User: What chemical problem does this site on the EfeO-type cupredoxin-like domain-containing protein from unclassified Chloroflexota pose? The partner is a 76-residue minibinder.

Target: MALACAPATQSAVAPPIPGAPEVIVIATEMRFSPGEVVLPAREVNLTVRNTGSLPHDLTVPGLGIYLLVQPGQAVTTGLRDLPRGRYDGQCGIQGHAAAGMAVAITVE

Starting binder: SEEFYKMLEAAGFTSIEVLEEFFESVAQHLSSEESVKKVFREVVENVVEDHPEFAGNVDRYVEEMYELYLEWLRSQ

This is the structural model for those sequences.
Amino acid sequence: MALACAPATQSAVAPPIPGAPEVIVIATEMRFSPGEVVLPAREVNLTVRNTGSLPHDLTVPGLGIYLLVQPGQAVTTGLRDLPRGRYDGQCGIQGHAAAGMAVAITVE
Amino acid sequence: SEEFYKMLEAAGFTSIEVLEEFFESVAQHLSSEESVKKVFREVVENVVEDHPEFAGNVDRYVEEMYELYLEWLRSQ
Repeated sequence: MALACAPATQSAVAPPIPGAPEVIVIATEMRFSPGEVVLPAREVNLTVRNTGSLPHDLTVPGLGIYLLVQPGQAVTTGLRDLPRGRYDGQCGIQGHAAAGMAVAITVE
Repeated sequence: SEEFYKMLEAAGFTSIEVLEEFFESVAQHLSSEESVKKVFREVVENVVEDHPEFAGNVDRYVEEMYELYLEWLRSQ
């Protein structure tokens, strides 16, 4: 039986959508690349890759996105029927957003 | 140095409180000089990517940042 050791902040990750376009965001130390991201509203596979040595997450509350990515890992979630608009994303790890670890997201 | 503090500001560390929250994050996850300096090097290299005027001093900035980090650790 798996231990009930809680990974603290990981939200549920939806399976990748076959055939949907992939959008990749790189999390590095205190930066997302690119700093402005466009997500197709209908279907998209969003991948966050952490190339740094600290844990990072991508938090976009307006879209319900909460993706914790450990150092050296990548996490992909399939997203459907996103409401069009502009959204603010940030890293929710303590101190990271305040240091400017943010990304602008446009759904269109 | 003044150059160093300008570099930190360009990295997003616009107040001591912001820098200290970042240092707390580092201290929670990393313990060796090597691993901490690796993180600081990536921060500095990201700044240089956007602000080439800071190129050529990466090693010095990493060392100054680490010295500041050690001073902060001692004060905890």

Expert: The site is largely loops, with charged, polar and greasy groups close together. A binder has to cover the greasy ones while compensating any polar group it takes away from water. All structures and changes in binding here are computed, not measured. Each design is compared with the incumbent, the best one so far.

User: Good or bad for binding: V to I at binder position 47?

Expert: Neither, by prediction. This residue in helix 3 only grazes the target's R31, as either valine or isoleucine, so the extra carbon finds nothing new to touch. The starting design remains the incumbent.

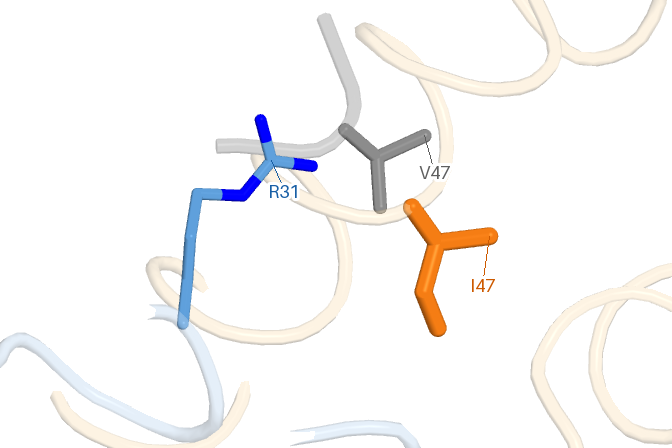
V to I at position 47 beside target R31, with the old side chain gray, the new one orange and target residues blue. In every panel, a dashed line is a polar contact in that particular model; the text counts only contacts that most of the models share.

User: What happens to binding with V to S at position 39?

Expert: It likely goes up a lot. In helix 3, V39 rests against the target's E29 and L54, whereas serine hydrogen-bonds to E29. The binder's E42 also gains contact with target G52, and its V43 with E29. A small hydroxyl plausibly suits the neighboring carboxylate better than a greasy branch does. This becomes the incumbent.

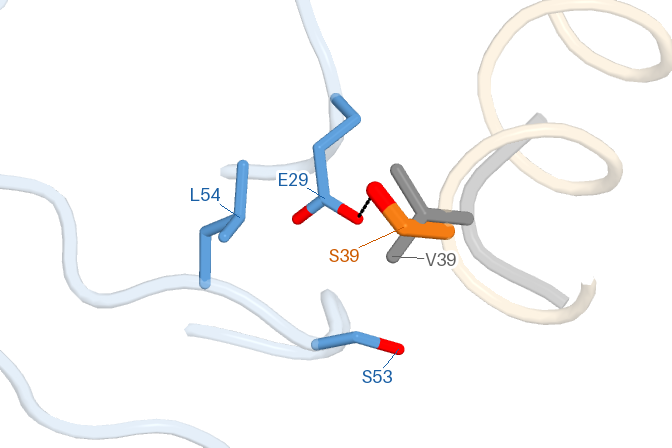
V to S at position 39, with target E29, S53 and L54.

User: Would L to D at position 30 likely compromise the binder's hold?

Expert: Yes, likely severely. L30, in a binder loop, lies against the target's S53 and L54, while aspartate keeps no lasting contact. The hydrogen bond from binder S39 to target E29 also disappears. A charge is probably a poor substitute for leucine beside nonpolar L54, and the mutation is dropped.

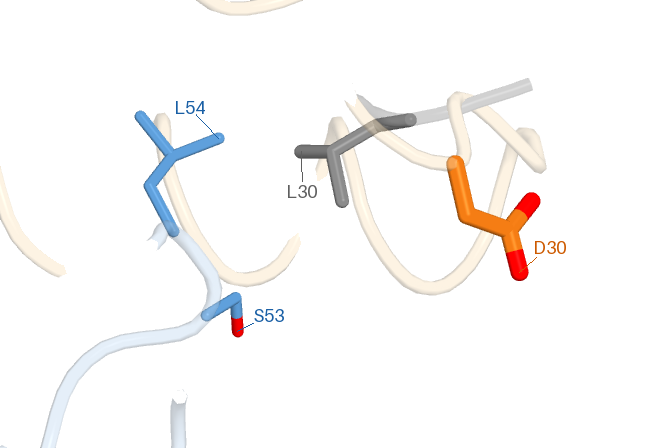
L to D at position 30, with target S53 and L54.

User: Good or bad: H to Y at position 29, together with S to V at 39?

Expert: Very bad, as predicted. Tyrosine in helix 2 touches target L54 as well as the P55 that histidine meets, but valine gives up the hydrogen bond to target E29. Undoing the earlier serine gain could explain the loss, though tyrosine's own effect is not isolated. The incumbent keeps H29 and S39.

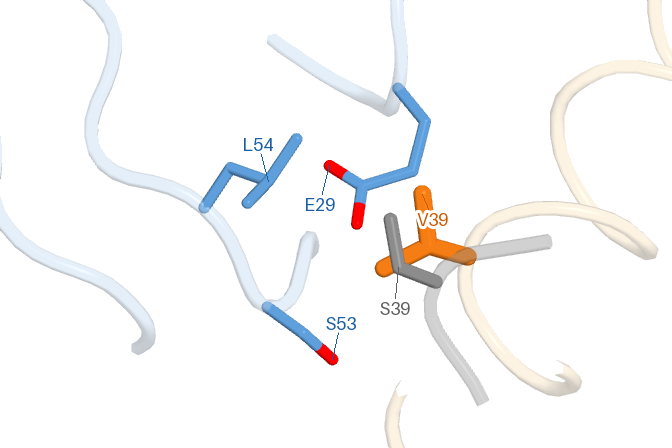
S to V at position 39, with target E29, S53 and L54.

User: What happens to binding with N to D at position 46?

Expert: It likely stays put. N46, in helix 3, hydrogen-bonds to target T28 and the backbone of E29, and its own backbone bonds to R31. Aspartate exchanges that network for a salt bridge with R31, apparently an even trade. N46 stays.

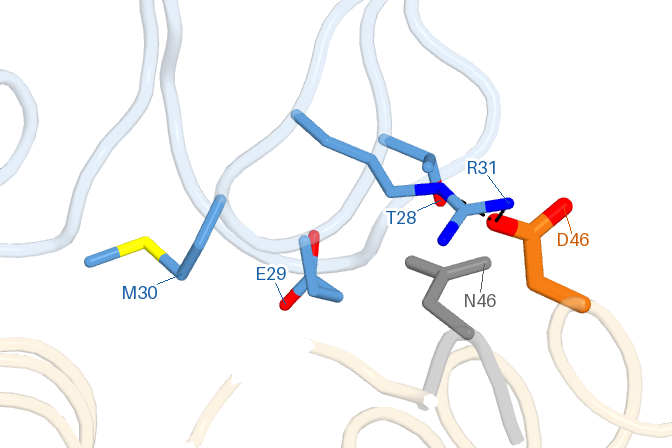
N to D at position 46, with target T28, E29, M30 and R31.

User: Would S to H at position 39, plus D to Q at 50, likely weaken the hold?

Expert: Yes, likely by a wide margin. In the incumbent, S39 bonds to target E29 and D50 forms a salt bridge with target R31. The variant cannot be placed reliably on the target, so its contacts are unknown. Crowding at 39 or the lost charge at 50 might be responsible, and neither mutation is kept.

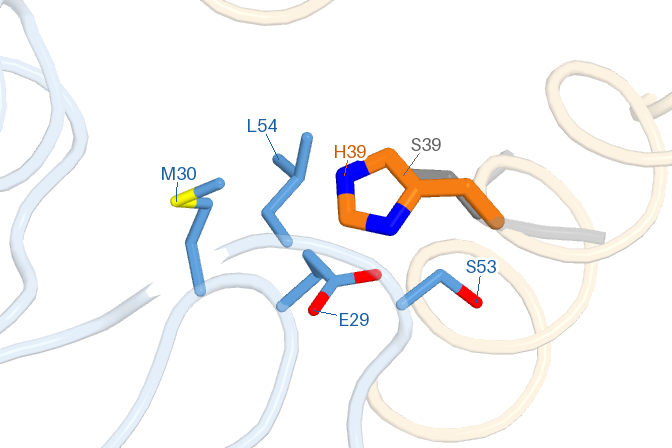
S to H at position 39, laid onto the incumbent's pose, with target E29, M30, S53 and L54.

User: Good or bad: N to M at position 46?

Expert: Bad, in the prediction. Methionine leans on target T28 and R31 but loses asparagine's hydrogen bonds, and unlike aspartate it offers no salt bridge in return. Nonpolar contact seems insufficient here, so N46 remains.

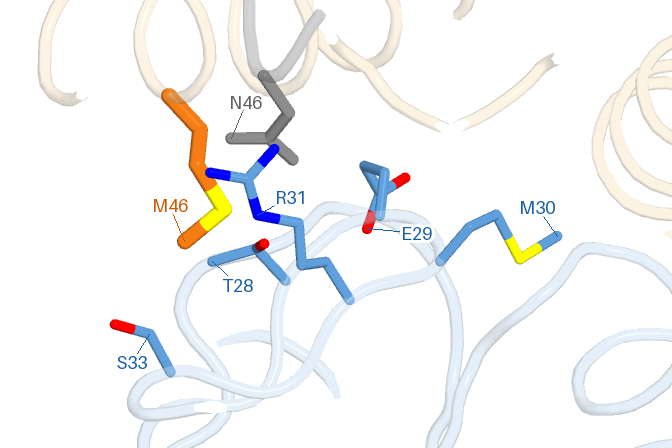
N to M at position 46, with target T28, E29, M30, R31 and S33.

User: What happens to binding with E to Q at position 42?

Expert: It likely goes up. E42, in helix 3, hydrogen-bonds to target S53 but puts its negative charge near the target's E29. Glutamine touches T28 and bonds to the backbone of E29 and T51 instead. The neutral amide probably helps by removing repulsion and donating hydrogen bonds. This is the new incumbent.

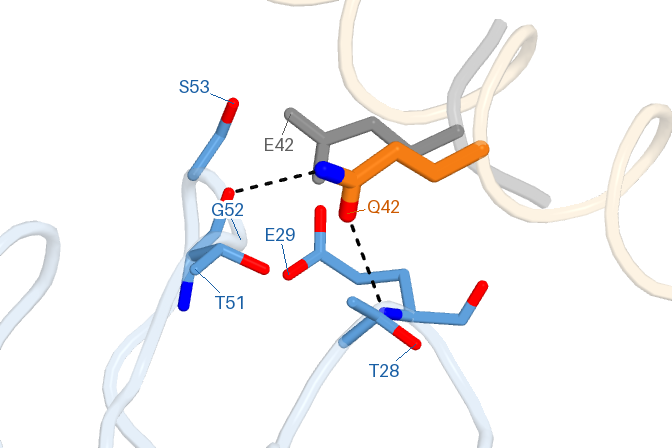
E to Q at position 42, with target T28, E29, T51, G52 and S53.

User: Would K to T at position 38, with V to Y at 43, likely loosen the hold?

Expert: Yes, it likely would. Both lie in helix 3, where either residue at 38 merely brushes target S53. Tyrosine at 43 reaches target M30, but the backbone-to-backbone hydrogen bond between V43 and target E29 is lost. The larger ring may push the chains apart, although the two effects cannot be separated. Both are discarded.

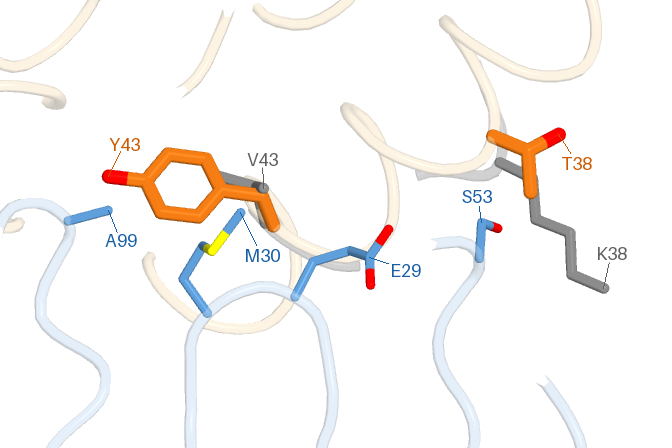
V to Y at position 43 and K to T at 38, with target E29, M30, S53 and A99.

User: Good or bad: N to V at position 46?

Expert: Very bad, going by the prediction. Valine retains only a nonpolar contact with target R31. Asparagine's hydrogen bonds vanish, and binder Q42 loses its grip on target T28 and the E29 backbone. Together with the aspartate and methionine designs, this suggests that position 46 needs a polar group. The incumbent stands.

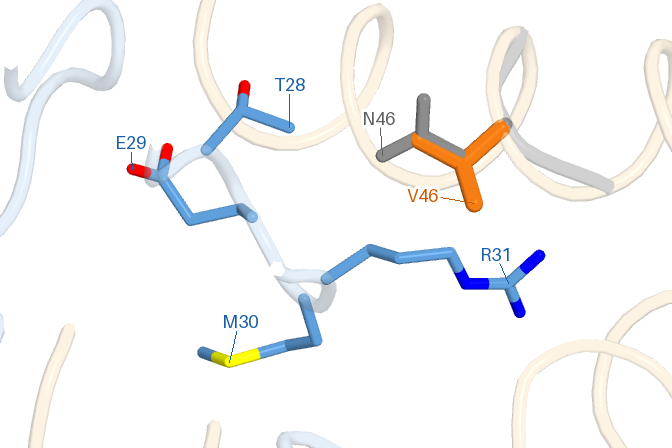
N to V at position 46, with target T28, E29, M30 and R31.

User: What happens to binding with E to T at position 21 and S to D at 25?

Expert: It likely goes up. In helix 2, position 21 shifts its contact from target G95 to Q94, while aspartate at 25 keeps serine's hydrogen bond to target H96. A carboxylate may be a stronger partner for histidine, but either mutation could supply the gain. Both enter the incumbent.

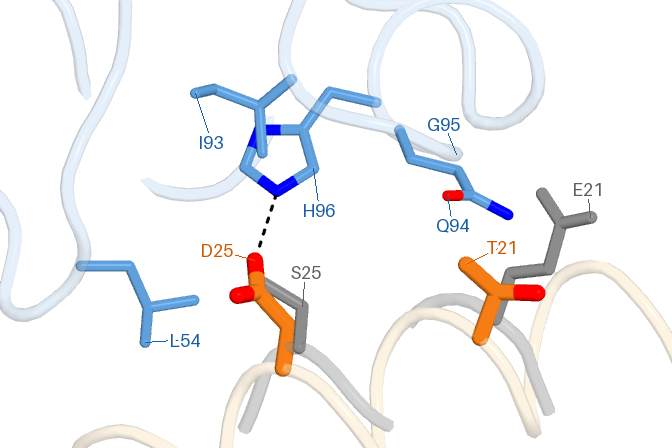
E to T at position 21 and S to D at 25, with target L54, I93, Q94, G95 and H96.

User: Would A to F at position 11 likely compromise the hold?

Expert: Yes, probably. A11, in helix 1, hardly reaches target A99. Phenylalanine settles against M30 and R31, with a backbone hydrogen bond to R31. However, binder V43 loses its backbone bond and contact with target E29, and Q42 leaves target T28. The new contacts seem to come at the expense of helix 3, so A11 stays.

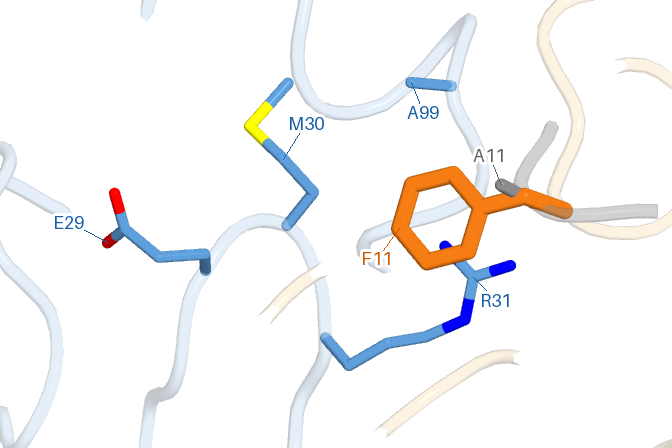
A to F at position 11, with target E29, M30, R31 and A99.

User: Good or bad: A to F at position 11 combined with T to Y at 21?

Expert: Predicted to be bad. Tyrosine adds a hydrogen bond to target Q94 and a contact with G95, but F11 again meets target M30 and R31, with the same losses at binder Q42 and V43. Since F11 alone fares worse too, it is the likelier cause. Neither is carried forward.

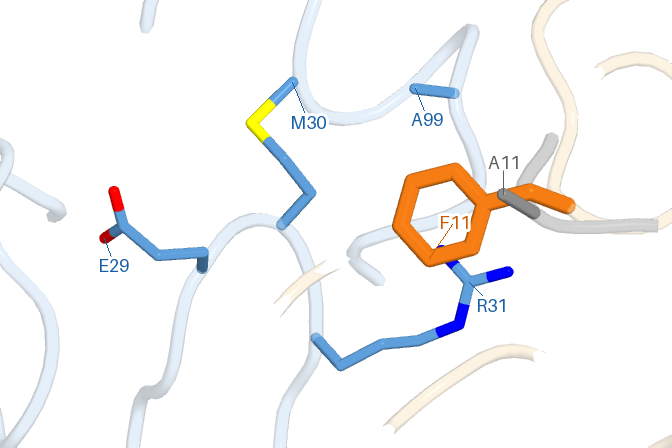
A to F at position 11 in the double mutant, with target E29, M30, R31 and A99.

User: What happens to binding with F to L at position 22?

Expert: It likely goes down sharply. From helix 2, F22 spans the target's M30 and L54, whereas leucine reaches only M30. Both are hydrophobic, so the ring's size and shape probably matter for covering this patch. F22 is retained.

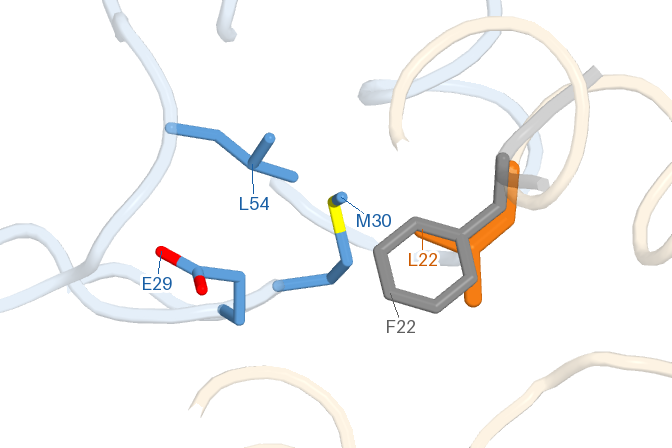
F to L at position 22, with target E29, M30 and L54.

User: Would T to Y at position 21, on its own, likely weaken the hold?

Expert: Unlikely; the hold probably stays the same. Threonine touches target Q94, and tyrosine adds a hydrogen bond to it and contact with G95. These bring no evident gain, perhaps because water bonds to Q94 just as well. T21 stays.

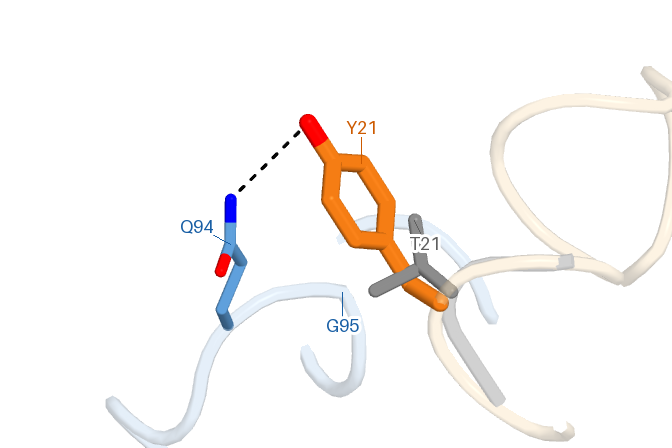
T to Y at position 21, with target Q94 and G95.

User: Good or bad: V to F at position 18?

Expert: Very bad, by prediction. V18, in helix 2, fits against the target's A98 and A99, while phenylalanine keeps only A98. The ring is probably too bulky for this close approach between helices, so valine remains.

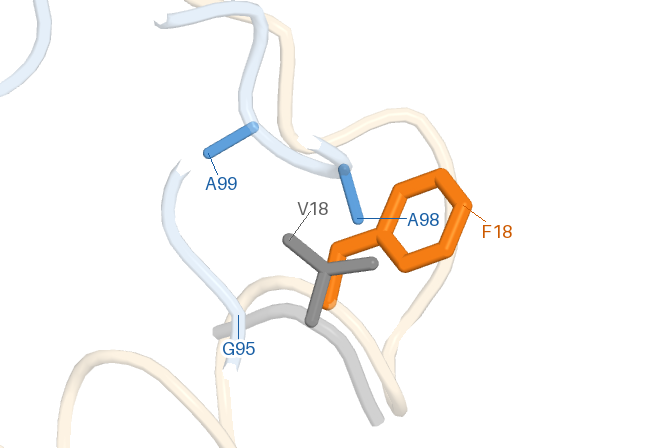
V to F at position 18, with target G95, A98 and A99.

User: What happens to binding with N to D at position 57?

Expert: It likely stays put. Neither residue at this binder loop position makes a persistent contact with the target, so the added charge has no obvious partner. The incumbent is unchanged.

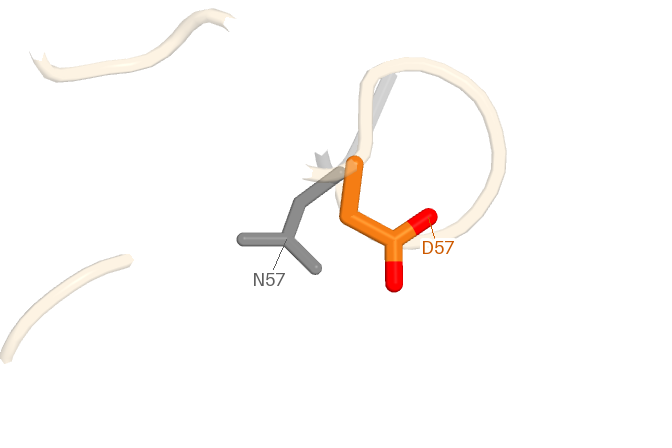
N to D at position 57, with no target residue near enough to be drawn.

User: Would Q to N at position 42 likely compromise the hold?

Expert: Unlikely; it is expected to stay about the same. The shorter amide gives up glutamine's contact with target T28 and its bonds to the target backbone, but hydrogen-bonds to E29. Either neutral amide seems to serve where glutamate brings a like charge. Q42 is kept.

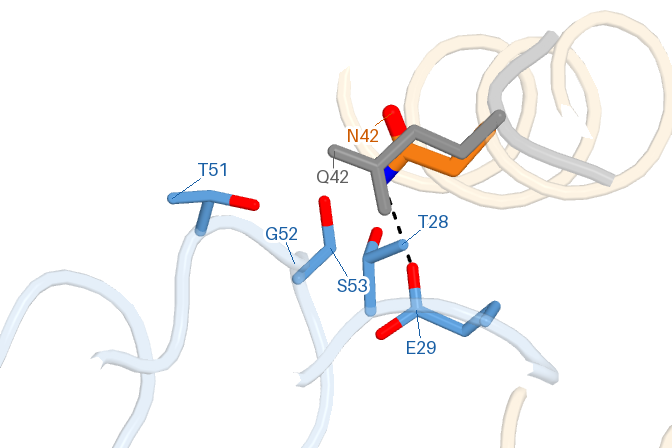
Q to N at position 42, with target T28, E29, T51, G52 and S53.

User: Good or bad: T to Y at position 21 with N to D at 57?

Expert: Neither, in the prediction, matching each mutation alone. Tyrosine again bonds to target Q94 and touches G95, while position 57 stays away from the target. The incumbent holds.

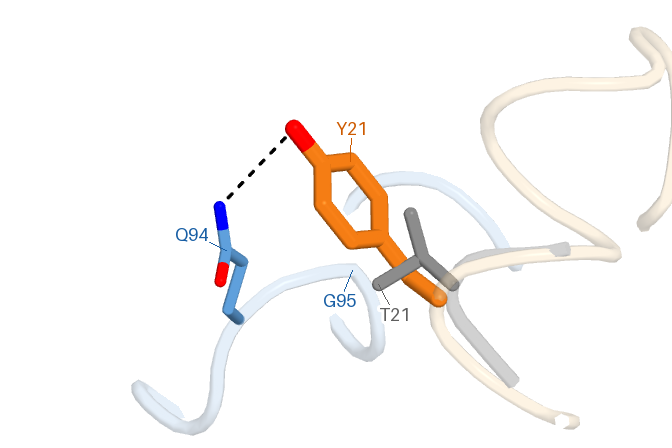
T to Y at position 21 in the double mutant, with target Q94 and G95.

User: Which design is best overall, and what does this target want?

Expert: The best carries E to T at position 21, S to D at 25, V to S at 39 and E to Q at 42. It is predicted to bind far better than the start, with a confidently modelled interface.

Final binder: SEEFYKMLEAAGFTSIEVLETFFEDVAQHLSSEESVKKSFRQVVENVVEDHPEFAGNVDRYVEEMYELYLEWLRSQ

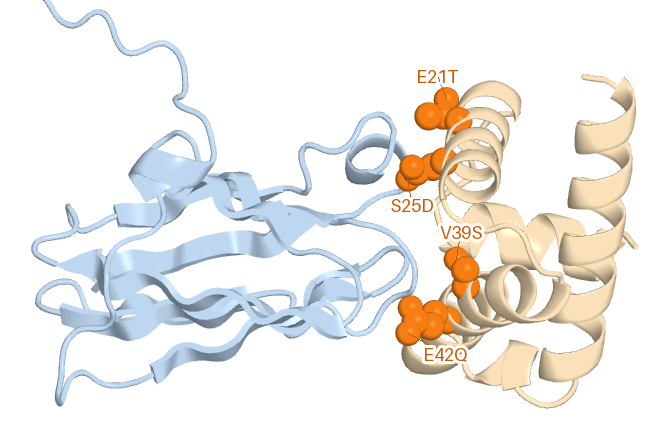
The final complex, with the target pale blue, the binder pale orange and side chains that differ from the start as orange spheres.

The predictions favor polar partners along the target's T28, E29 and R31: a small hydroxyl at binder position 39, a neutral amide at 42, and asparagine or aspartate at 46. The binder's E49 and D50 form salt bridges with R31, though neither is tested alone.

They also favor well-fitted hydrophobic residues, with binder F22 across target M30 and L54, L30 beside L54, and compact V18 against A98 and A99. Binder T21 and D25 help as a pair near target Q94 and H96, and position 21 also tolerates tyrosine.

The things to avoid, by prediction, are glutamate at 42, aspartate at 30, nonpolar residues at 39 or 46, leucine at 22, and large rings at 11, 18 and possibly 43. Extra contacts appear to be worth little if they disturb the hydrogen bonds around the target's E29.